The target is a DUF2513 domain-containing protein from Pseudomonas.

Target sequence: MKRCLHFSAALLIYLEDTLDPLGADSYDLLNYFSDQLNAEEENEQALLQDRLSYHLAILEGAALIRGQTQEGDESLYYTLTWAGHDYLDAHRSDAPRSYAGLL

Starting minibinder sequence: VSLRERLKGLSPAERDRVRREYLEEQLDLFARQYGVSPGEMERIRAAVYDEFMKVPPARAESLLAHRLRRAYRKLRRQ

Modelled complex:
Amino acid sequence: MKRCLHFSAALLIYLEDTLDPLGADSYDLLNYFSDQLNAEEENEQALLQDRLSYHLAILEGAALIRGQTQEGDESLYYTLTWAGHDYLDAHRSDAPRSYAGLL
Amino acid sequence: VSLRERLKGLSPAERDRVRREYLEEQLDLFARQYGVSPGEMERIRAAVYDEFMKVPPARAESLLAHRLRRAYRKLRRQ
């Protein structure tokens, strides 16, 4: 799977806008992108889940986000790191104008 | 029987009824497990209802379980 700079920027912006100090969990992210991408069919949902998982993994590997668990919860909660904020400040223009085609 | 199986082959109106029934079943189990009062149950229901009713069937069971725990944690923290 290839890295998408538009999807990455959109994901980082979502985390920046998240008010919960614990961050956003994978269900928050799936629901947001499912709505934005209008991913209604099971195959579209499966593709979105794979794409989201991939980008979360590479963004965490690049230390732009941090995933943490809560109290035996299987879901990770993601926040931006300092480097993630710096990256987004420099690359905010990578955010998609339209979510169409991001699947 | 899983929620995904219960929803199979149903009309939109029947799917909504089955989802509401499932939600009430899960809230009842959650209340017994965690000792949640009726007022707290209403707040938890309000926090999860809209998202649960629109989530794709494949994610519905796991989403609801996660959201009930999250809503409970937030309620007890405040």

Every structure and every verdict on binding here comes from computation, not from experiment.

When Arg4Ala + Lys54Glu is introduced into the binder, the predicted complex with the target is weaker. In the starting design, Arg4 in the first helix forms a salt bridge with the target's Glu42, while Lys54 in the third helix only grazes the target's Asp35. The mutant has no reliably modelled pose. Both substitutions remove positive charge near an acidic side chain, a plausible cost, but their effects cannot be separated. The starting sequence remains the working design.

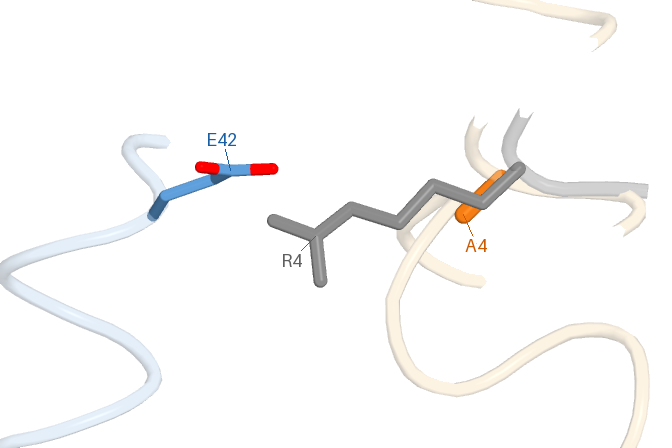
Arg4Ala, overlaid on the earlier pose near the target's Glu42, with the old side chain gray, the new one orange and target residues blue. Here and below, any dashes link polar atoms that lie close in one sampled model; the text goes by what most predictions agree on, which may be fewer bonds.

For the Ala58Leu mutant, the interface is predicted to bind much better. Ala58, in the loop before the binder's fourth helix, makes no consistent contact, whereas leucine reaches the target's Gln45 and Ala46. Next door, the binder's Arg59 gives up a hydrogen bond to the target's Asn31 and settles against Tyr27. The gain probably comes from covering more of a target helix with a larger nonpolar group. This mutant becomes the working design.

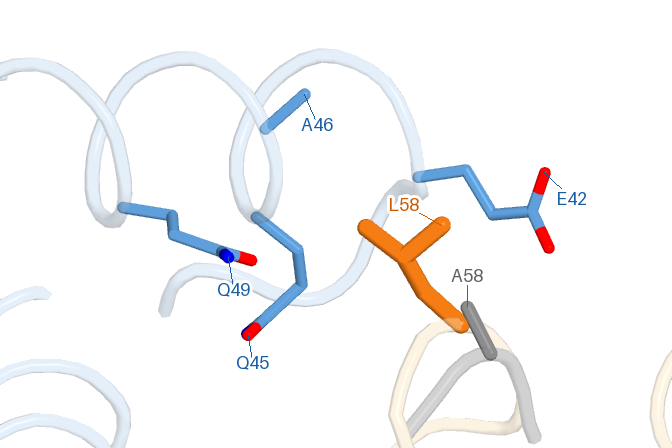
Ala58Leu beside the target's Glu42, Gln45, Ala46 and Gln49.

Our model estimates that Arg59Glu greatly diminishes binding. In the working design, Arg59 lies against the target's Tyr27 and Leu30 and hydrogen-bonds to Gln45. With glutamate, the binder can no longer be placed with confidence. A shorter, negatively charged side chain is presumably a poor cover for this partly nonpolar patch on an acidic target, so Arg59 stays.

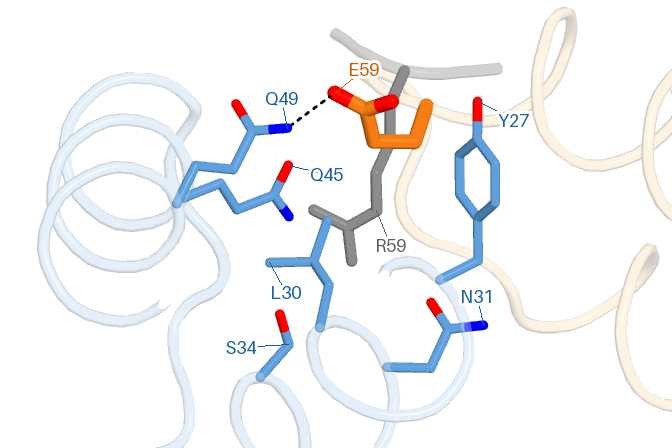
Arg59Glu among the target's Tyr27, Leu30, Asn31, Ser34, Gln45 and Gln49.

For the Arg4His + Ser62Tyr mutant, predicted binding strength is far lower than for the working design. Before the substitutions, the binder's Arg4 pairs with the target's Glu42, and Ser62 in the fourth helix hydrogen-bonds to the target's Tyr27. Afterward, no dependable pose emerges. Histidine is shorter than arginine and mostly uncharged, and tyrosine may be too large for the space serine occupies. Either could be responsible, and neither is kept.

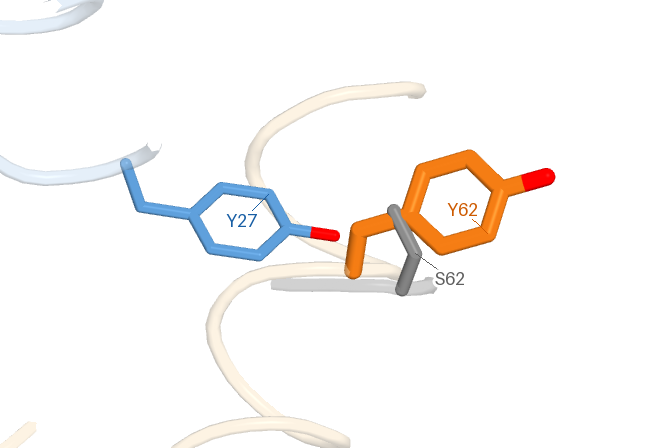
Ser62Tyr, overlaid on the earlier pose next to the target's Tyr27.

Within the binder, the Arg73Gly substitution decreases predicted affinity for the target. Arg73, late in the fourth helix, rests against the target's Asp73, forms a salt bridge with it and hydrogen-bonds to the target's Tyr77. Glycine keeps none of these contacts and tends to loosen helices as well. The binder's His66 picks up contact with the target's Ser75, but Leu58 slips off the target's Gln45 and Arg59 off its Tyr27. The lost charge pair is a likely part of the cost, and arginine is retained.

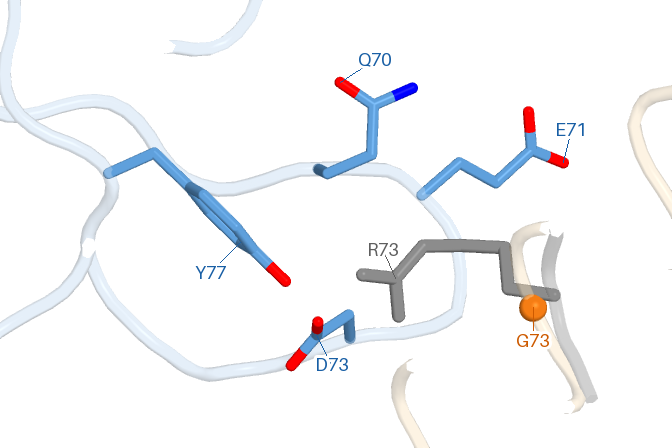
Arg73Gly opposite the target's Gln70, Glu71, Asp73 and Tyr77.

When Arg59Trp is introduced, the modelled complex is much tighter. Tryptophan keeps arginine's packing against the target's Tyr27 and Leu30, trades the hydrogen bond to Gln45 for packing, and extends to Ser34 and Gln49. It also hydrogen-bonds to the target's Asn31. The binder's Leu58 now reaches the target's Gln49 too, although the binder's Arg73 loses its hydrogen bond to Tyr77.

Taken with the glutamate mutant, this suggests that position 59 rewards broad packing and does not need a positive charge. The indole ring offers a wide nonpolar face together with a hydrogen-bond donor. Trp59 joins Leu58 in the working design.

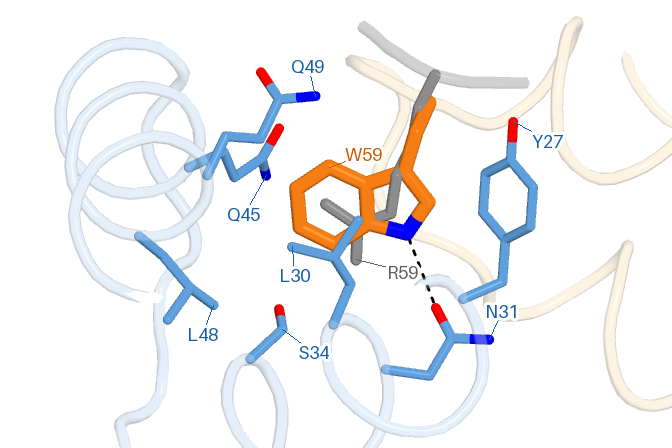
Arg59Trp among the target's Tyr27, Leu30, Asn31, Ser34, Gln45, Leu48 and Gln49.

For the Leu63Arg mutant, the interface is expected to bind much worse. Leu63, in the binder's fourth helix, sits against the ring of the target's Tyr27, and with arginine there the model finds no convincing arrangement of the two proteins. The likely problem is a long, charged group in a place suited to compact nonpolar packing. An acidic target need not welcome positive charge everywhere, and leucine stays.

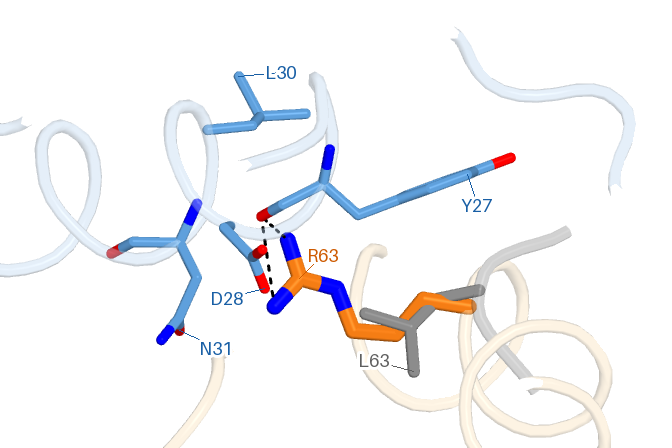
Leu63Arg near the target's Tyr27, Asp28, Leu30 and Asn31.

Our model estimates that Arg70Lys leaves binding about the same. Arg70, also in the fourth helix, forms a salt bridge with the target's Asp25, while lysine only brushes Asp25 and Tyr77. The contacts alone do not explain why losing the bridge costs so little, though keeping a positive charge near the acidic surface may be enough. The working design keeps arginine.

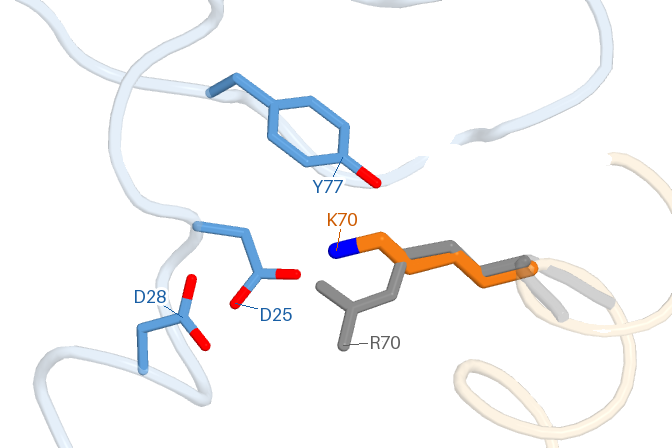
Arg70Lys near the target's Asp25, Asp28 and Tyr77.

For the Leu63Met + Arg70His mutant, computed binding strength falls far below that of the working design. The original residues pack against the target's Tyr27 and pair with its Asp25, respectively, and the mutant's pose is too uncertain to interpret. Methionine is nonpolar but more flexible than leucine and differently shaped. Histidine, unlike lysine, largely gives up the charge. We cannot tell which matters more, and both are discarded.

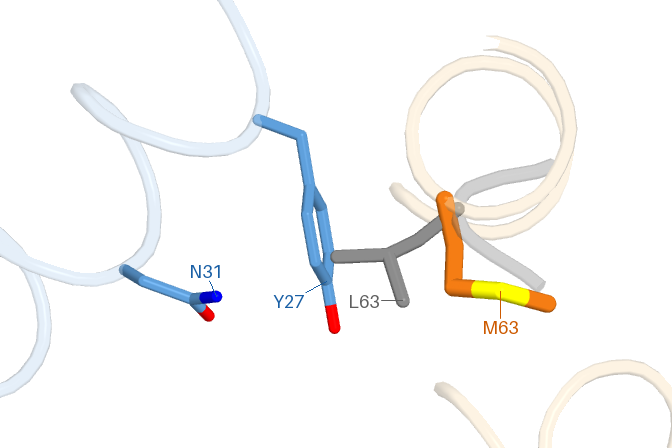
Leu63Met beside the target's Tyr27 and Asn31.

Within the binder, Pro57Leu + His66Trp lowers the expected affinity. Pro57 in the loop makes only glancing contact with the target's Gln45, and leucine makes no lasting contact. His66 in the fourth helix hydrogen-bonds to the target's Asp25, Asp73 and Tyr77 and packs against Tyr27 and Tyr77. Tryptophan spreads across all of these and Ser75, but of the hydrogen bonds it keeps only the one to Asp25.

Wider contact does not guarantee a better design. The lost hydrogen bonds may outweigh it, or the loop may depend on proline's rigidity. The working design is unchanged.

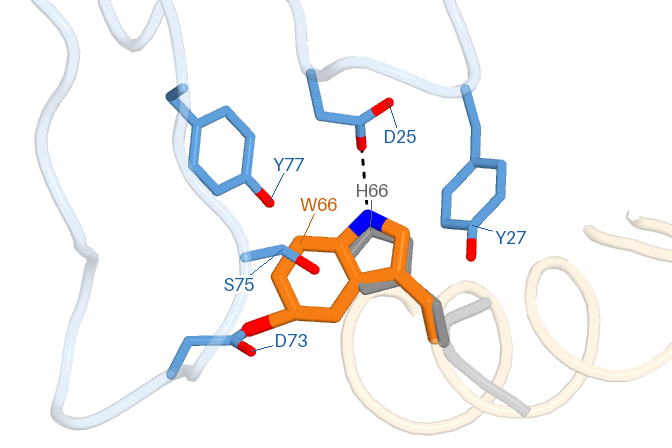
His66Trp among the target's Asp25, Tyr27, Asp73, Ser75 and Tyr77.

When Glu51Val + Leu63Arg is introduced, the predicted complex is far weaker. Glu51, in the binder's third helix, hydrogen-bonds to the target's Asn31 but lies close to the like charge of Asp28. Valine would remove both the bond and the repulsion, though the mutant gives no trustworthy pose in which to check. Since Leu63Arg alone is already very damaging in the model, we learn little about valine. Neither substitution is carried forward.

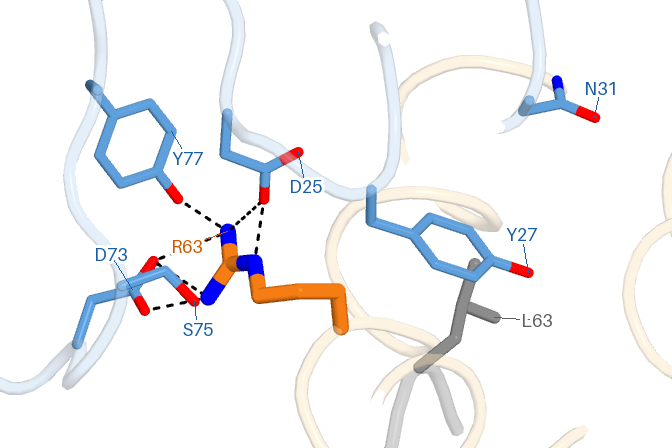
Leu63Arg, shown with the target's Asp25, Tyr27, Asn31, Asp73, Ser75 and Tyr77.

For the His66Thr + Arg69Gln mutant, the interface is predicted to bind better. Threonine gives up histidine's hydrogen bonds and simply packs against the target's Tyr27 and Ser75. One helical turn along, Arg69 hardly reaches the target's Gly72, whereas glutamine lies against both Gly72 and Asp73. The binder's Arg70 gains packing and a hydrogen bond with the target's Tyr77, and the binder's Arg73 gains contact with Gln70.

Smaller side chains may let the fourth helix fit more closely against this target loop, and histidine's hydrogen bonds are evidently replaceable. The credit belongs to the pair, and both enter the working design.

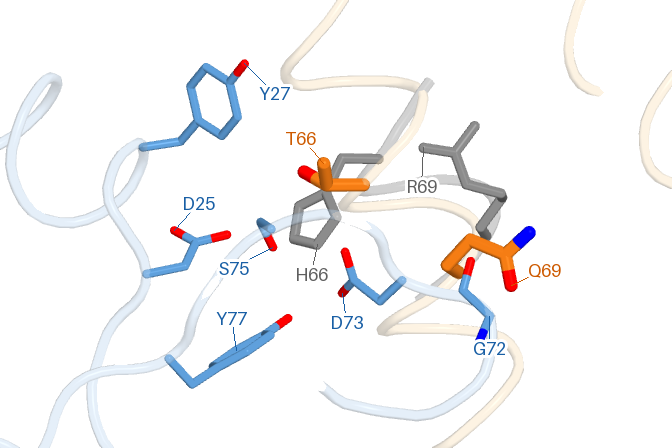
His66Thr + Arg69Gln facing the target's Asp25, Tyr27, Gly72, Asp73, Ser75 and Tyr77.

Our model estimates that Val55Gly + Thr66Tyr sharply diminishes binding. Val55 in the binder's loop only skims the target's Asn31, while Thr66 fits against the target's Tyr27 and Ser75. The mutant cannot be positioned reliably. Crowding by a large ring at position 66 would agree with the earlier tryptophan mutant, but glycine could also slacken the loop that presents Leu58 and Trp59. Both substitutions are dropped.

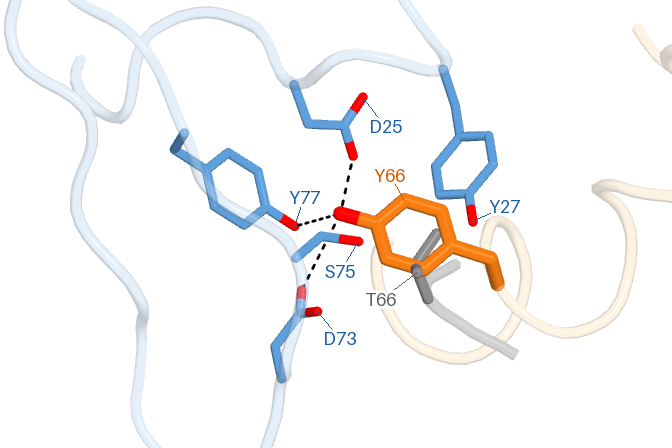
Thr66Tyr among the target's Asp25, Tyr27, Asp73, Ser75 and Tyr77.

For the Pro56Val + Arg67Phe mutant, predicted binding strength is much lower than for the working design. Pro56 in the loop rests on the target's Gln45, and Arg67 in the fourth helix forms salt bridges with the target's Asp25 and Asp28. No clear binding mode survives the substitutions. Phenylalanine cannot pair with carboxylates, which is a likely penalty, although losing proline may also reshape the loop. The original residues stay.

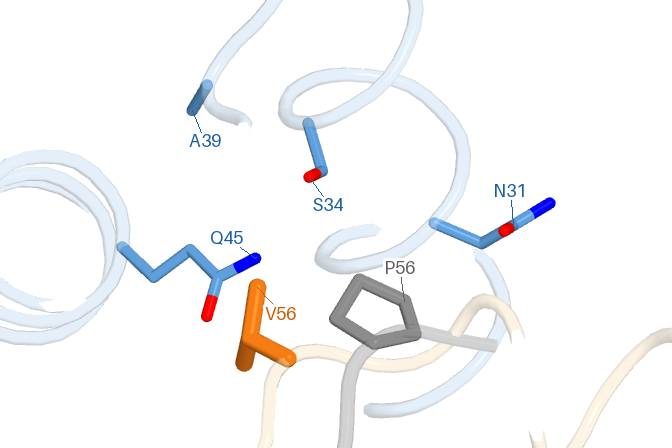
Pro56Val near the target's Asn31, Ser34, Ala39 and Gln45.

Within the binder, Glu51Ser + Lys74Arg greatly decreases computed affinity. Locally, the new contacts look attractive. Ser51 removes the like charge near the target's Asp28 and still bonds to Asn31, now through a backbone hydrogen bond. Arg74 in the fourth helix forms a salt bridge with the target's Asp20, which lysine scarcely touches.

Elsewhere, the binder's Trp59 moves its hydrogen bond from the target's Asn31 to Gln49, and Val55 settles on Asn31. Leu58 loses contact with the target's Gln49, and Thr66 with its Ser75. These shifts may signal a poorer overall fit, but they do not readily explain so large a drop. The pair is not kept.

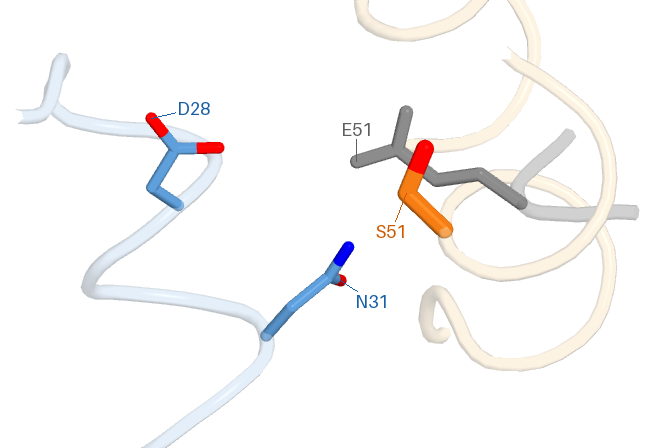
Glu51Ser beside the target's Asp28 and Asn31.

When Glu51Arg is introduced, the complex is predicted to be much weaker. On paper, reversing the charge could turn repulsion from the target's Asp28 into attraction, yet the mutant yields no credible pose. Here the substitution stands alone, so the loss can be assigned to position 51. Glutamate's side-chain bond to the target's Asn31 may help seat the binder, which would also fit the valine and serine mutants. Glu51 remains.

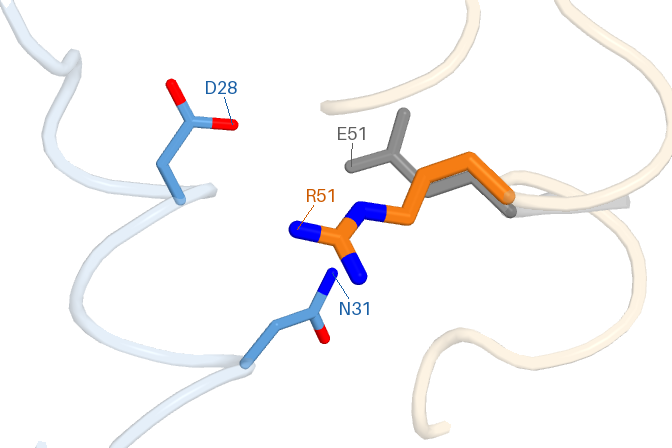
Glu51Arg beside the target's Asp28 and Asn31.

For the Ser62Arg + Arg67Tyr mutant, the modelled interface binds far worse. In the working design, Ser62 both touches and hydrogen-bonds to the target's Tyr27, and Arg67 bridges the target's Asp25 and Asp28. The mutant's placement is uncertain. It combines added bulk at position 62 with an uncharged ring at position 67, each a feature of an earlier unfavorable pair, but neither is tested alone. Both are set aside.

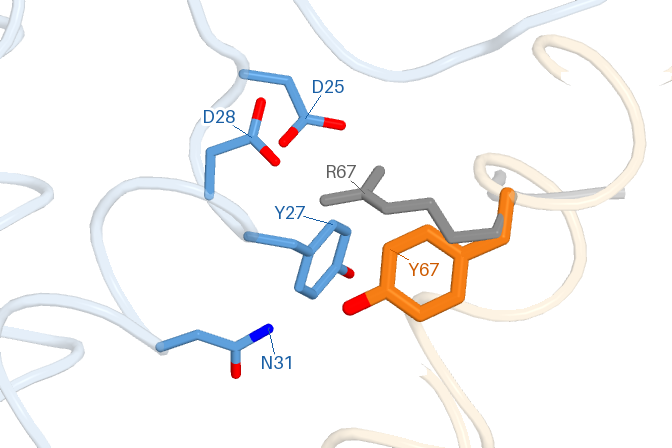
Arg67Tyr, overlaid on the earlier pose near the target's Asp25, Tyr27, Asp28 and Asn31.

The best design overall therefore carries Ala58Leu + Arg59Trp + His66Thr + Arg69Gln. Its interface is modelled with confidence, and it is predicted to bind far better than the starting design.

Final minibinder sequence: VSLRERLKGLSPAERDRVRREYLEEQLDLFARQYGVSPGEMERIRAAVYDEFMKVPPLWAESLLATRLQRAYRKLRRQ

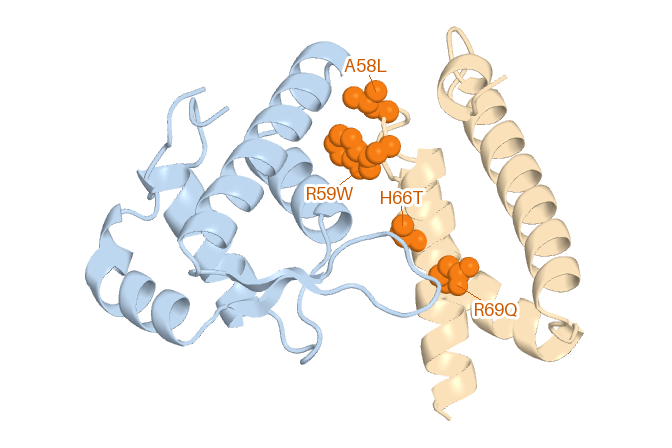
The whole final complex, with the target pale blue, the binder pale orange and the side chains that differ from the start as orange spheres.

The predictions favor a binder whose loop and fourth helix combine close packing with well-placed positive charge. The clearest gains come from leucine at position 58, against the target's Gln45, Ala46 and Gln49, and tryptophan at 59, spanning the surface from the target's Tyr27 to Gln49. Around the target's Tyr27, they favor leucine at binder position 63 and, on evidence from paired substitutions only, small residues at 62 and 66, with glutamine at 69 accompanying Thr66.

Farther along the helix, the favored design sets Arg67 and Arg70 against the target's Asp25 and Asp28, and Arg73 against the target's Asp73. Lysine serves about equally well at 70 in the background tested. The binder's Arg4 keeps its salt bridge with the target's Glu42, and Glu51 is best retained for its bond to the target's Asn31, despite the nearby like charge.

The predictions argue directly against glutamate at binder position 59, arginine at 51 or 63, and glycine at 73. More tentatively, they discourage bulky side chains at 62 and 66, aromatic rings at 67, loss of positive charge at 4 or 70, and changes to the loop's Val55, Pro56 and Pro57.